# A nanobody interface with a Bacillus carrier domain

The site considered here, on a carrier domain-containing protein from Bacillus, sets nonpolar helical side chains beside a run of acidic residues. A binder must cover the greasy surface without depriving the neighbouring carboxylates of water or polar partners.

Target sequence: MKEIKERIINTLVDASEGALDREIIVQVNDDINALSLNSLTIIRWLVNMEDEFDVEFDMEKVVLQDKLIDSFEKLTDYIQNHN

Starting nanobody (VHH): EVQLVESGGGVVQPGGSLRLSCAASGFTSGIYFEYWYRQAAGIERELIASINYIGRTRYVKSVKGRFTISRDNSENTMYLQMNSLRAEDTGLYYCAKLVFYVLPDGSGNVIPYRYWGQGTLVTVSS

Here is the predicted structure of the unmutated complex.
């Protein structure tokens, strides 16, 4: 089985437009806050994940202060429960 | 002044079609997400269709294949084409626009605003 987390990381690499690579992202383990993503990168990332996984995010809630994007585990759970 | 104005609602028979419009004015540059919601009597407003800033669309299962969201950038207007209408589609239909304004300080941070139209009534009745 392909790990959903690896696909999530690929969408983040793409959203960062060269600022992050997989090696940096993997080193934060499950603490996405350690990456210090700006809002614009988060918006691109959410849109990339919506396309990759055919899910919908509440963009305003998630971009502002939702804990959903603090953790790859939380993101994986969300995606599995919303297809 | 920022405004969204819906139009195109009305009374149709089951199996009929309507095209709703959402005309936007007063918006400046930003990253836009656009939505249609509907509200039946006694029920919370529900999201039924969306179009994101890159033009990808999504629909809830109950309308997928029957409703189509689209946008005409030259007229700043979003549409909802509703085909094969059913009695359960009766309700007040709202457009909404979520705008992320990019701060001019180069930080990559944004300020979000959500705007709503007044609603347009769709009644599907034989």

Numbering runs sequentially along each chain and follows no antibody scheme. Every structure and every effect on binding described here comes from computation rather than experiment. All edits are to the binder, and each variant is compared with the parent sequence, meaning the best design up to that point.

## Contacts across the binding loops

The Arg58→Val/Pro112→Leu variant is predicted to bind more weakly than the parent sequence. In CDR2, Arg58 forms salt bridges with target Asp54 and Glu56 and hydrogen bonds to the backbone of Asp54 and Val55, whereas valine merely rests against Glu56. In CDR3, Leu112 meets target Glu60 and Leu64 as proline does. The cost cannot be assigned to either edit alone.

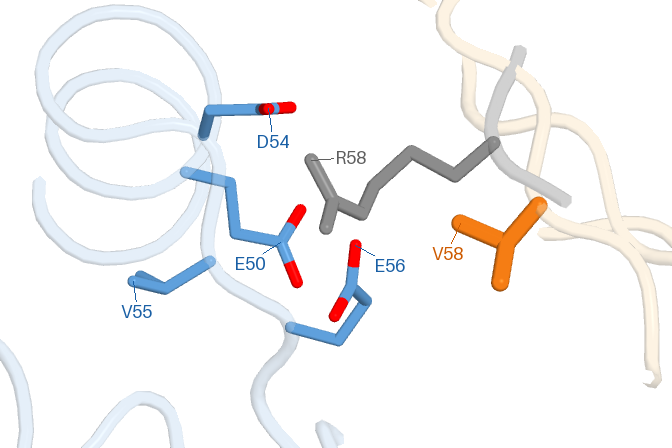
Arg58→Val, with the old side chain in gray, the new one in orange, and target Glu50, Asp54, Val55 and Glu56 in blue. These views use one predicted model apiece and draw its polar contacts as dashes; the description keeps to bonds found in a majority of the models.

The complex between the target and the Leu98→Lys variant is predicted to be far less tight. Leu98, in CDR3, lies against target Met59 and Glu60, and with lysine the binder cannot be placed reliably. Burying a charge beside methionine probably costs more than the nearby glutamate repays.

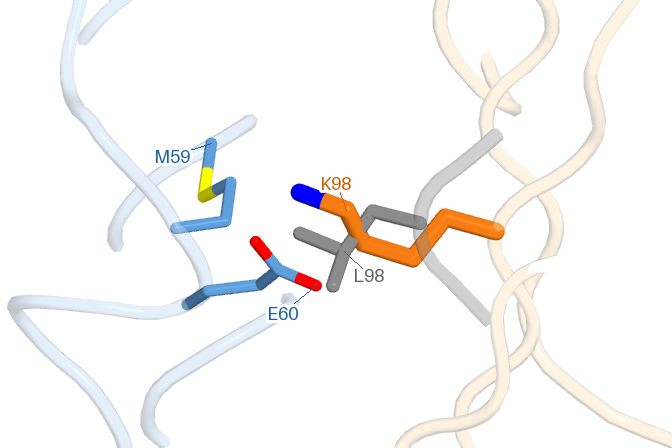
Leu98→Lys beside target Met59 and Glu60.

Modelling indicates that Tyr53→Val weakens the interface. This CDR2 tyrosine covers target Val47, which the shorter valine only grazes, suggesting that reach matters here. Hydrogen bonds from binder Gly108 and Asn109 to target Ser39 also disappear.

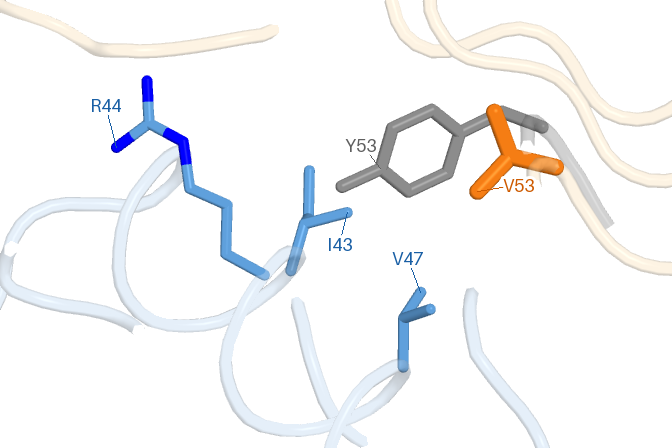
Tyr53→Val with target Ile43, Arg44 and Val47.

Next to the parent sequence, the Phe33→Gln variant is expected to bind worse. The CDR1 phenylalanine sits among target Ile43, Val47 and Met59. The variant yields no dependable structure, but a polar amide is plausibly a poor match for this nonpolar patch.

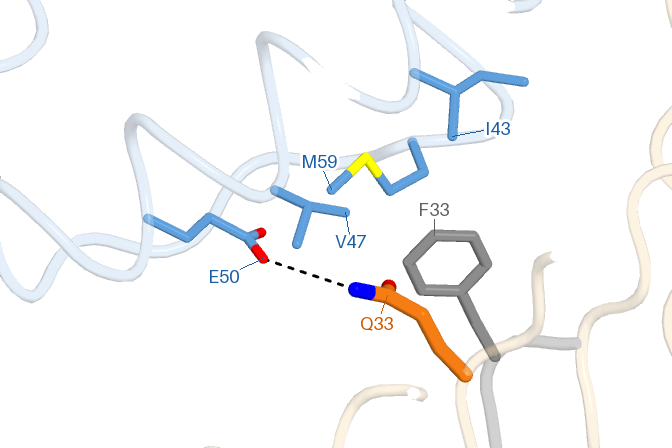
Phe33→Gln with target Ile43, Val47, Glu50 and Met59.

Relative to the parent sequence, Ser107→Gln makes the predicted interaction neither stronger nor weaker. Either residue at this CDR3 position only brushes target Asn38, and binder Asn109 loses its hydrogen bond to target Ser39 without evident penalty. The edit is not retained.

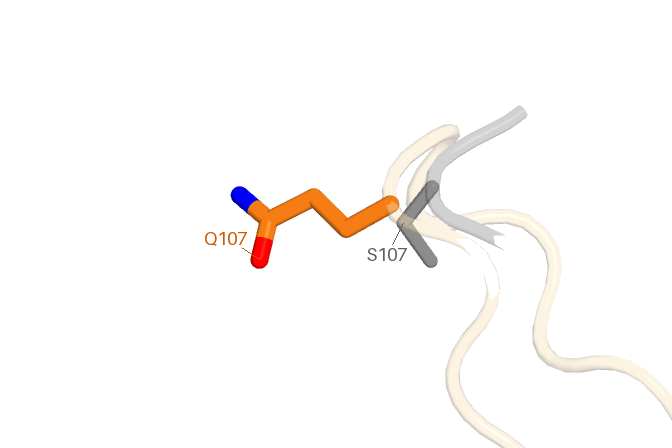
Ser107→Gln, with no target residue near enough to be drawn.

When Arg56→Tyr is introduced, computed binding holds steady. In CDR2, a salt bridge to target Asp51 gives way to a ring that lies along Glu50 and Asp51 and hydrogen bonds to Asp54, while binder Asn52 gains a hydrogen bond to target Glu50. The exchanges appear to cancel, and arginine stays.

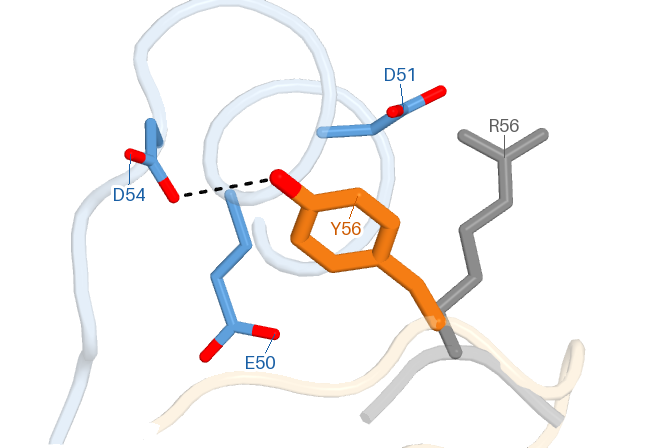
Arg56→Tyr with target Glu50, Asp51 and Asp54.

The Asn52→Leu/Arg58→His variant is expected to bind far more weakly than the parent sequence. Asn52 lies at the fringe of target Val47 and Glu50, while Arg58 engages the acidic loop. No trustworthy arrangement emerges for the variant, so leucine's greasiness near a carboxylate, the loss of arginine's charge, or both could be responsible.

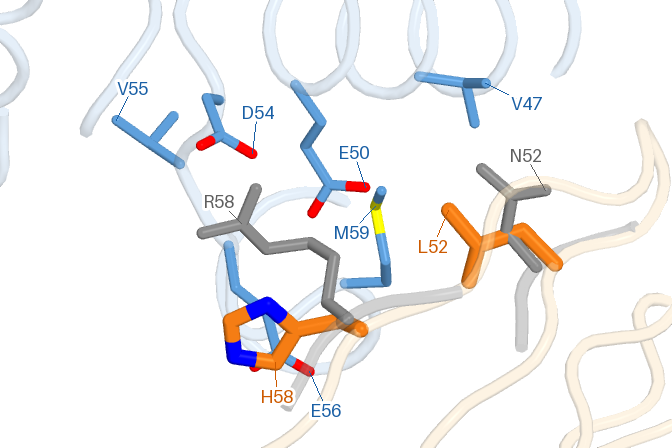
Asn52→Leu/Arg58→His with target Val47, Glu50, Asp54 and Glu56.

## Aromatic residues facing the helices

The complex with the Tyr35→His/Phe100→Ser variant is predicted to be much looser. Tyr35, in CDR1, only skims target Glu56 and Met59, whereas Phe100, in CDR3, nestles among Ile43, Met59, Glu60 and Val63. Removing that phenyl ring is a plausible cause, although the edits are not separated and the new geometry is uncertain.

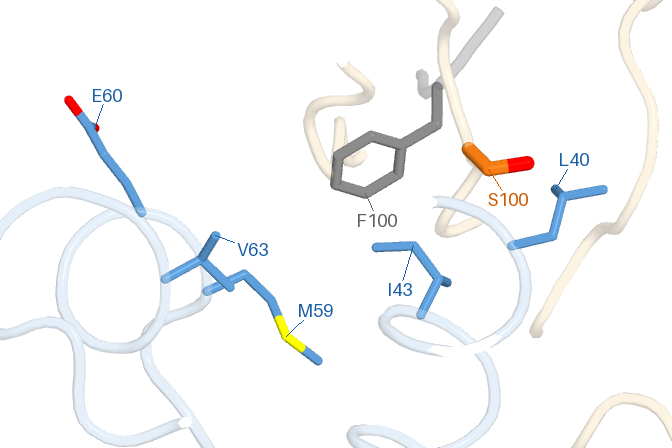
Phe100→Ser with target Leu40, Ile43, Met59, Glu60 and Val63.

According to the model, Phe33→Leu weakens the interface. The ring's contacts with target Ile43, Val47 and Met59 give way to an ill-defined binding mode. Since leucine and glutamine both fall short, the position seems to need the size or flatness of phenylalanine as well as nonpolar character.

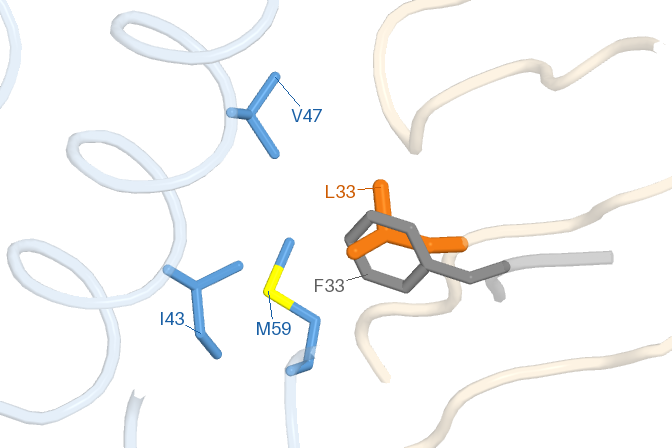
Phe33→Leu with target Ile43, Val47 and Met59.

Compared with the parent sequence, the Phe100→Tyr variant is expected to bind worse. The ring still meets target Ile43 and Val63, but trades packing against Met59 and Glu60 for a hydrogen bond to the Met59 backbone. That bond may not repay the cost of accommodating and desolvating a hydroxyl group.

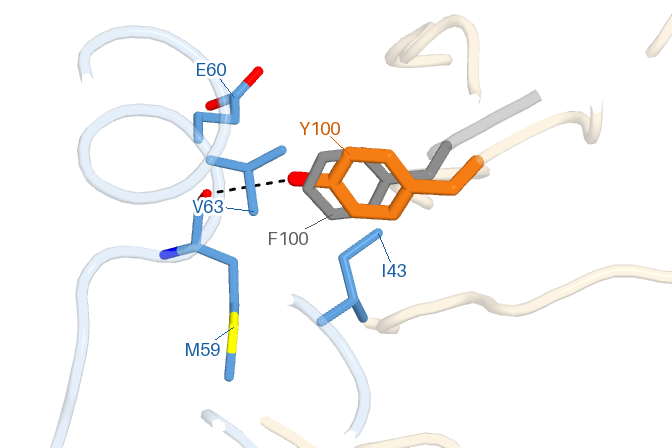
Phe100→Tyr with target Ile43, Met59, Glu60 and Val63.

## CDR2 and the acidic edge

Relative to the parent sequence, still the starting design, Asn52→Lys makes the predicted interaction stronger. Where asparagine hardly reaches the target, lysine forms salt bridges with its Glu50 and Glu56 and lies against Met59. A long, flexible cation apparently suits the space between these carboxylates. Neighbouring contacts also shift, with binder Tyr53 meeting target Arg44 and binder Ile54 leaving target Val47. Lys52 is carried forward.

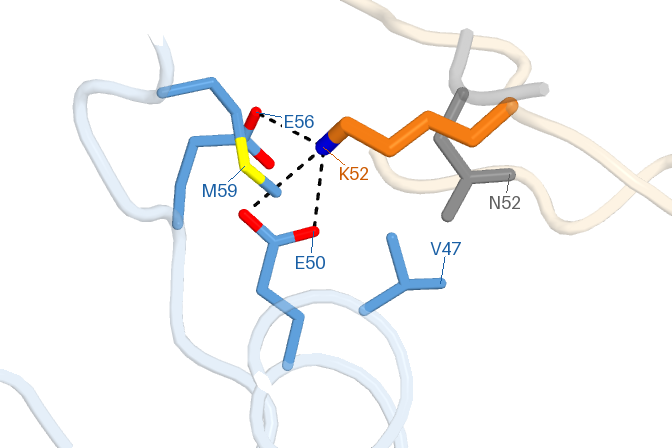
Asn52→Lys with target Val47, Glu50, Glu56 and Met59.

When Arg58→Val is introduced into this new parent sequence, computed binding is about unchanged. Arginine's salt bridges to target Asp54 and Glu56 vanish, as do its hydrogen bonds to the target backbone, and valine makes no lasting contact. Lys52 may make that charge dispensable, or the earlier Arg58→Val/Pro112→Leu penalty may stem from position 112. Arg58 remains in place.

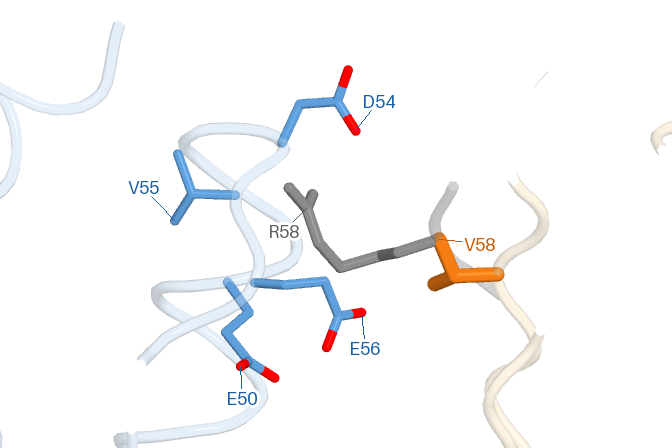
Arg58→Val with target Glu50, Asp54, Val55 and Glu56.

## CDR3 along the helical surface

The Pro112→His variant is predicted to show weaker binding than the parent sequence. Both residues rest against target Glu60 and Leu64, so the local contacts do not explain the difference. Proline may help by restraining the loop's backbone.

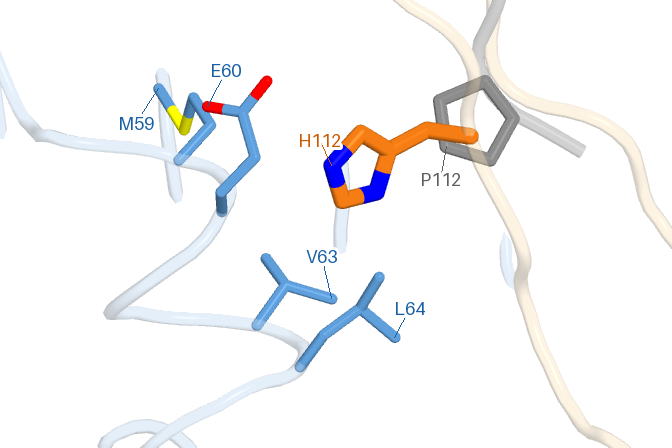
Pro112→His with target Met59, Glu60, Val63 and Leu64.

The complex between the target and the Pro112→Asn/Arg114→Val variant is modelled as far less stable. The edits remove both the proline lying on target Glu60 and Leu64 and the arginine that pairs with Glu60. The variant has no credible docked position, and the share of each edit is unknown.

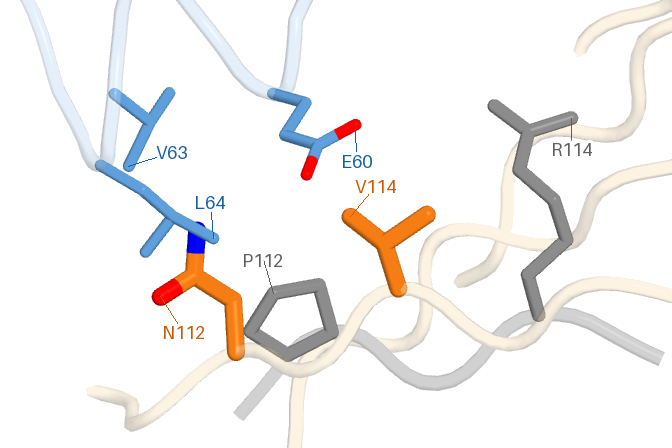
Pro112→Asn/Arg114→Val with target Glu60, Val63 and Leu64.

The model suggests that Pro112→Trp/Arg114→Lys weakens the interface. Tryptophan preserves contact with target Glu60 and Leu64, but lysine does not maintain the salt bridge to Glu60. Positive charge alone thus seems insufficient to secure that pairing, although the bulky tryptophan could also be disturbing the loop.

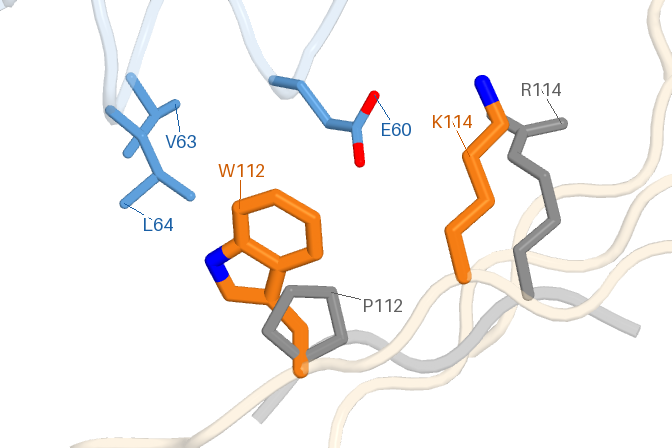
Pro112→Trp/Arg114→Lys with target Glu60, Val63 and Leu64.

Next to the parent sequence, the Val110→Ile variant is predicted to bind better. Valine contacts target Ser39 and Leu40, while isoleucine keeps Ser39 and reaches Ile42 and Val63. The extra carbon probably fills nonpolar space between the helices while preserving β-branching. Among other shifts, binder Ser50 gains a hydrogen bond to target Glu56. Ile110 joins Lys52 in the parent sequence.

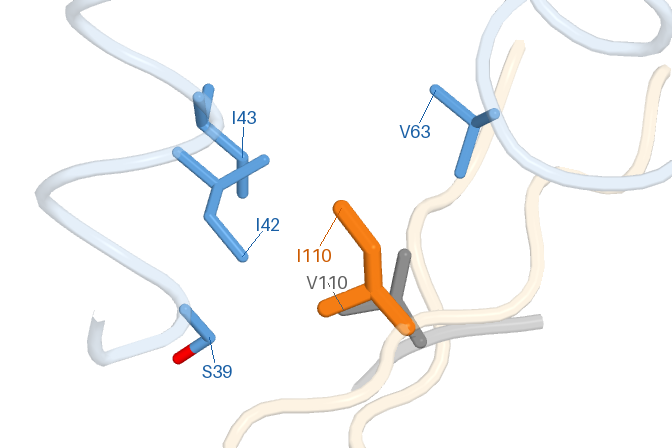
Val110→Ile, with the old binder laid onto the new pose, beside target Ser39, Ile42, Ile43 and Val63.

Relative to that parent sequence, Phe100→Lys makes the computed interaction far weaker. The ring now lies on target Ile43 and Leu46, whose side chains offer nothing to a charge, and lysine leaves the complex poorly defined. Together with the serine and tyrosine variants, this points to a site that disfavors polar groups.

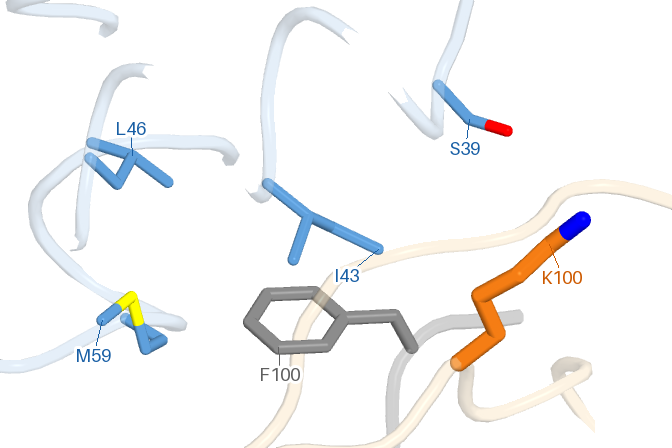
Phe100→Lys with target Ser39, Ile43, Leu46 and Met59.

## The CDR3 tip and CDR2

When Ile54→Thr/Ser107→Pro is introduced, predicted binding improves. In CDR2, Ile54 has no persistent partner, and threonine only grazes target Val47. Ser107 scarcely meets target Leu37, whereas proline settles against Asn38 and forms a main-chain hydrogen bond with the backbone of Ser39. Proline may preorganize the CDR3 tip, and threonine may suit an exposed position, but neither effect is isolated. Both edits are carried forward.

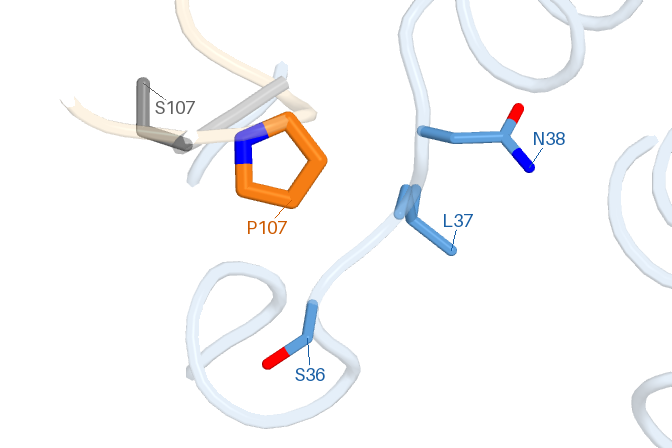
Ser107→Pro with target Ser36, Leu37 and Asn38.

The Lys52→Asn variant is expected to bind more weakly than this updated parent sequence. The reversion removes the salt bridges to target Glu50 and Glu56 and leaves only a glancing contact with Val47. Binder Phe100 and Pro112 gain contact with target Met59, apparently without compensating. This supports a role for the charge, and Lys52 is kept.

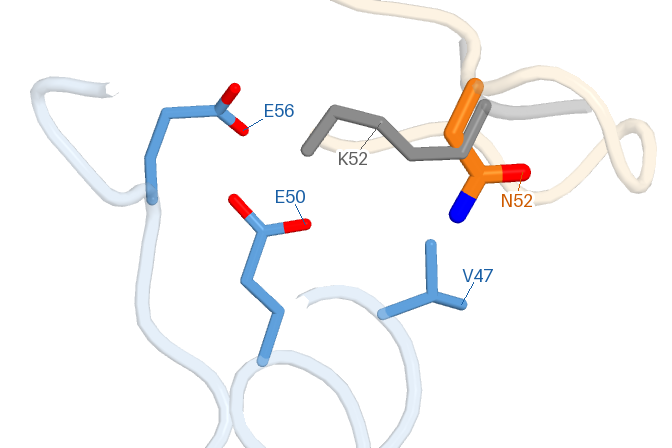
Lys52→Asn with target Val47, Glu50 and Glu56.

## The interface as a whole

The best design carries Asn52→Lys/Ile54→Thr/Ser107→Pro/Val110→Ile. It is predicted to bind far better than the starting nanobody, and its interface is modelled with confidence.

Final sequence: EVQLVESGGGVVQPGGSLRLSCAASGFTSGIYFEYWYRQAAGIERELIASIKYTGRTRYVKSVKGRFTISRDNSENTMYLQMNSLRAEDTGLYYCAKLVFYVLPDGPGNIIPYRYWGQGTLVTVSS

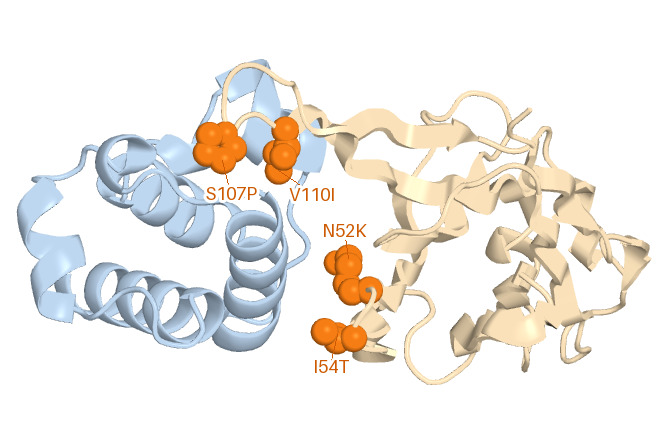
The final complex, with the target in pale blue, the binder in pale orange, and side chains that differ from the start as orange spheres.

The predictions favor a closely fitted nonpolar centre. Phenylalanines at binder positions 33 and 100, with Tyr53 and Leu98, cover target Ile43, Leu46, Val47 and Met59, and isoleucine at binder position 110 extends the coverage to target Ile42 and Val63.

Around that centre, they favor long cations that reach specific carboxylates, most clearly binder Lys52 between target Glu50 and Glu56. Binder Arg114 opposite target Glu60 may also contribute, although it is never edited alone. The binder's other acid-facing arginines are more tolerant: position 56 accepts tyrosine and, with Lys52 present, position 58 accepts valine. In CDR3, proline is preferred at 112 and, in company with Thr54, at 107, where the loop pairs with the target's backbone.

The predictions disfavor charged or polar groups in the nonpolar centre, smaller aliphatic residues in place of its aromatic rings, and replacement of binder Pro112, even by a side chain that touches the same target residues.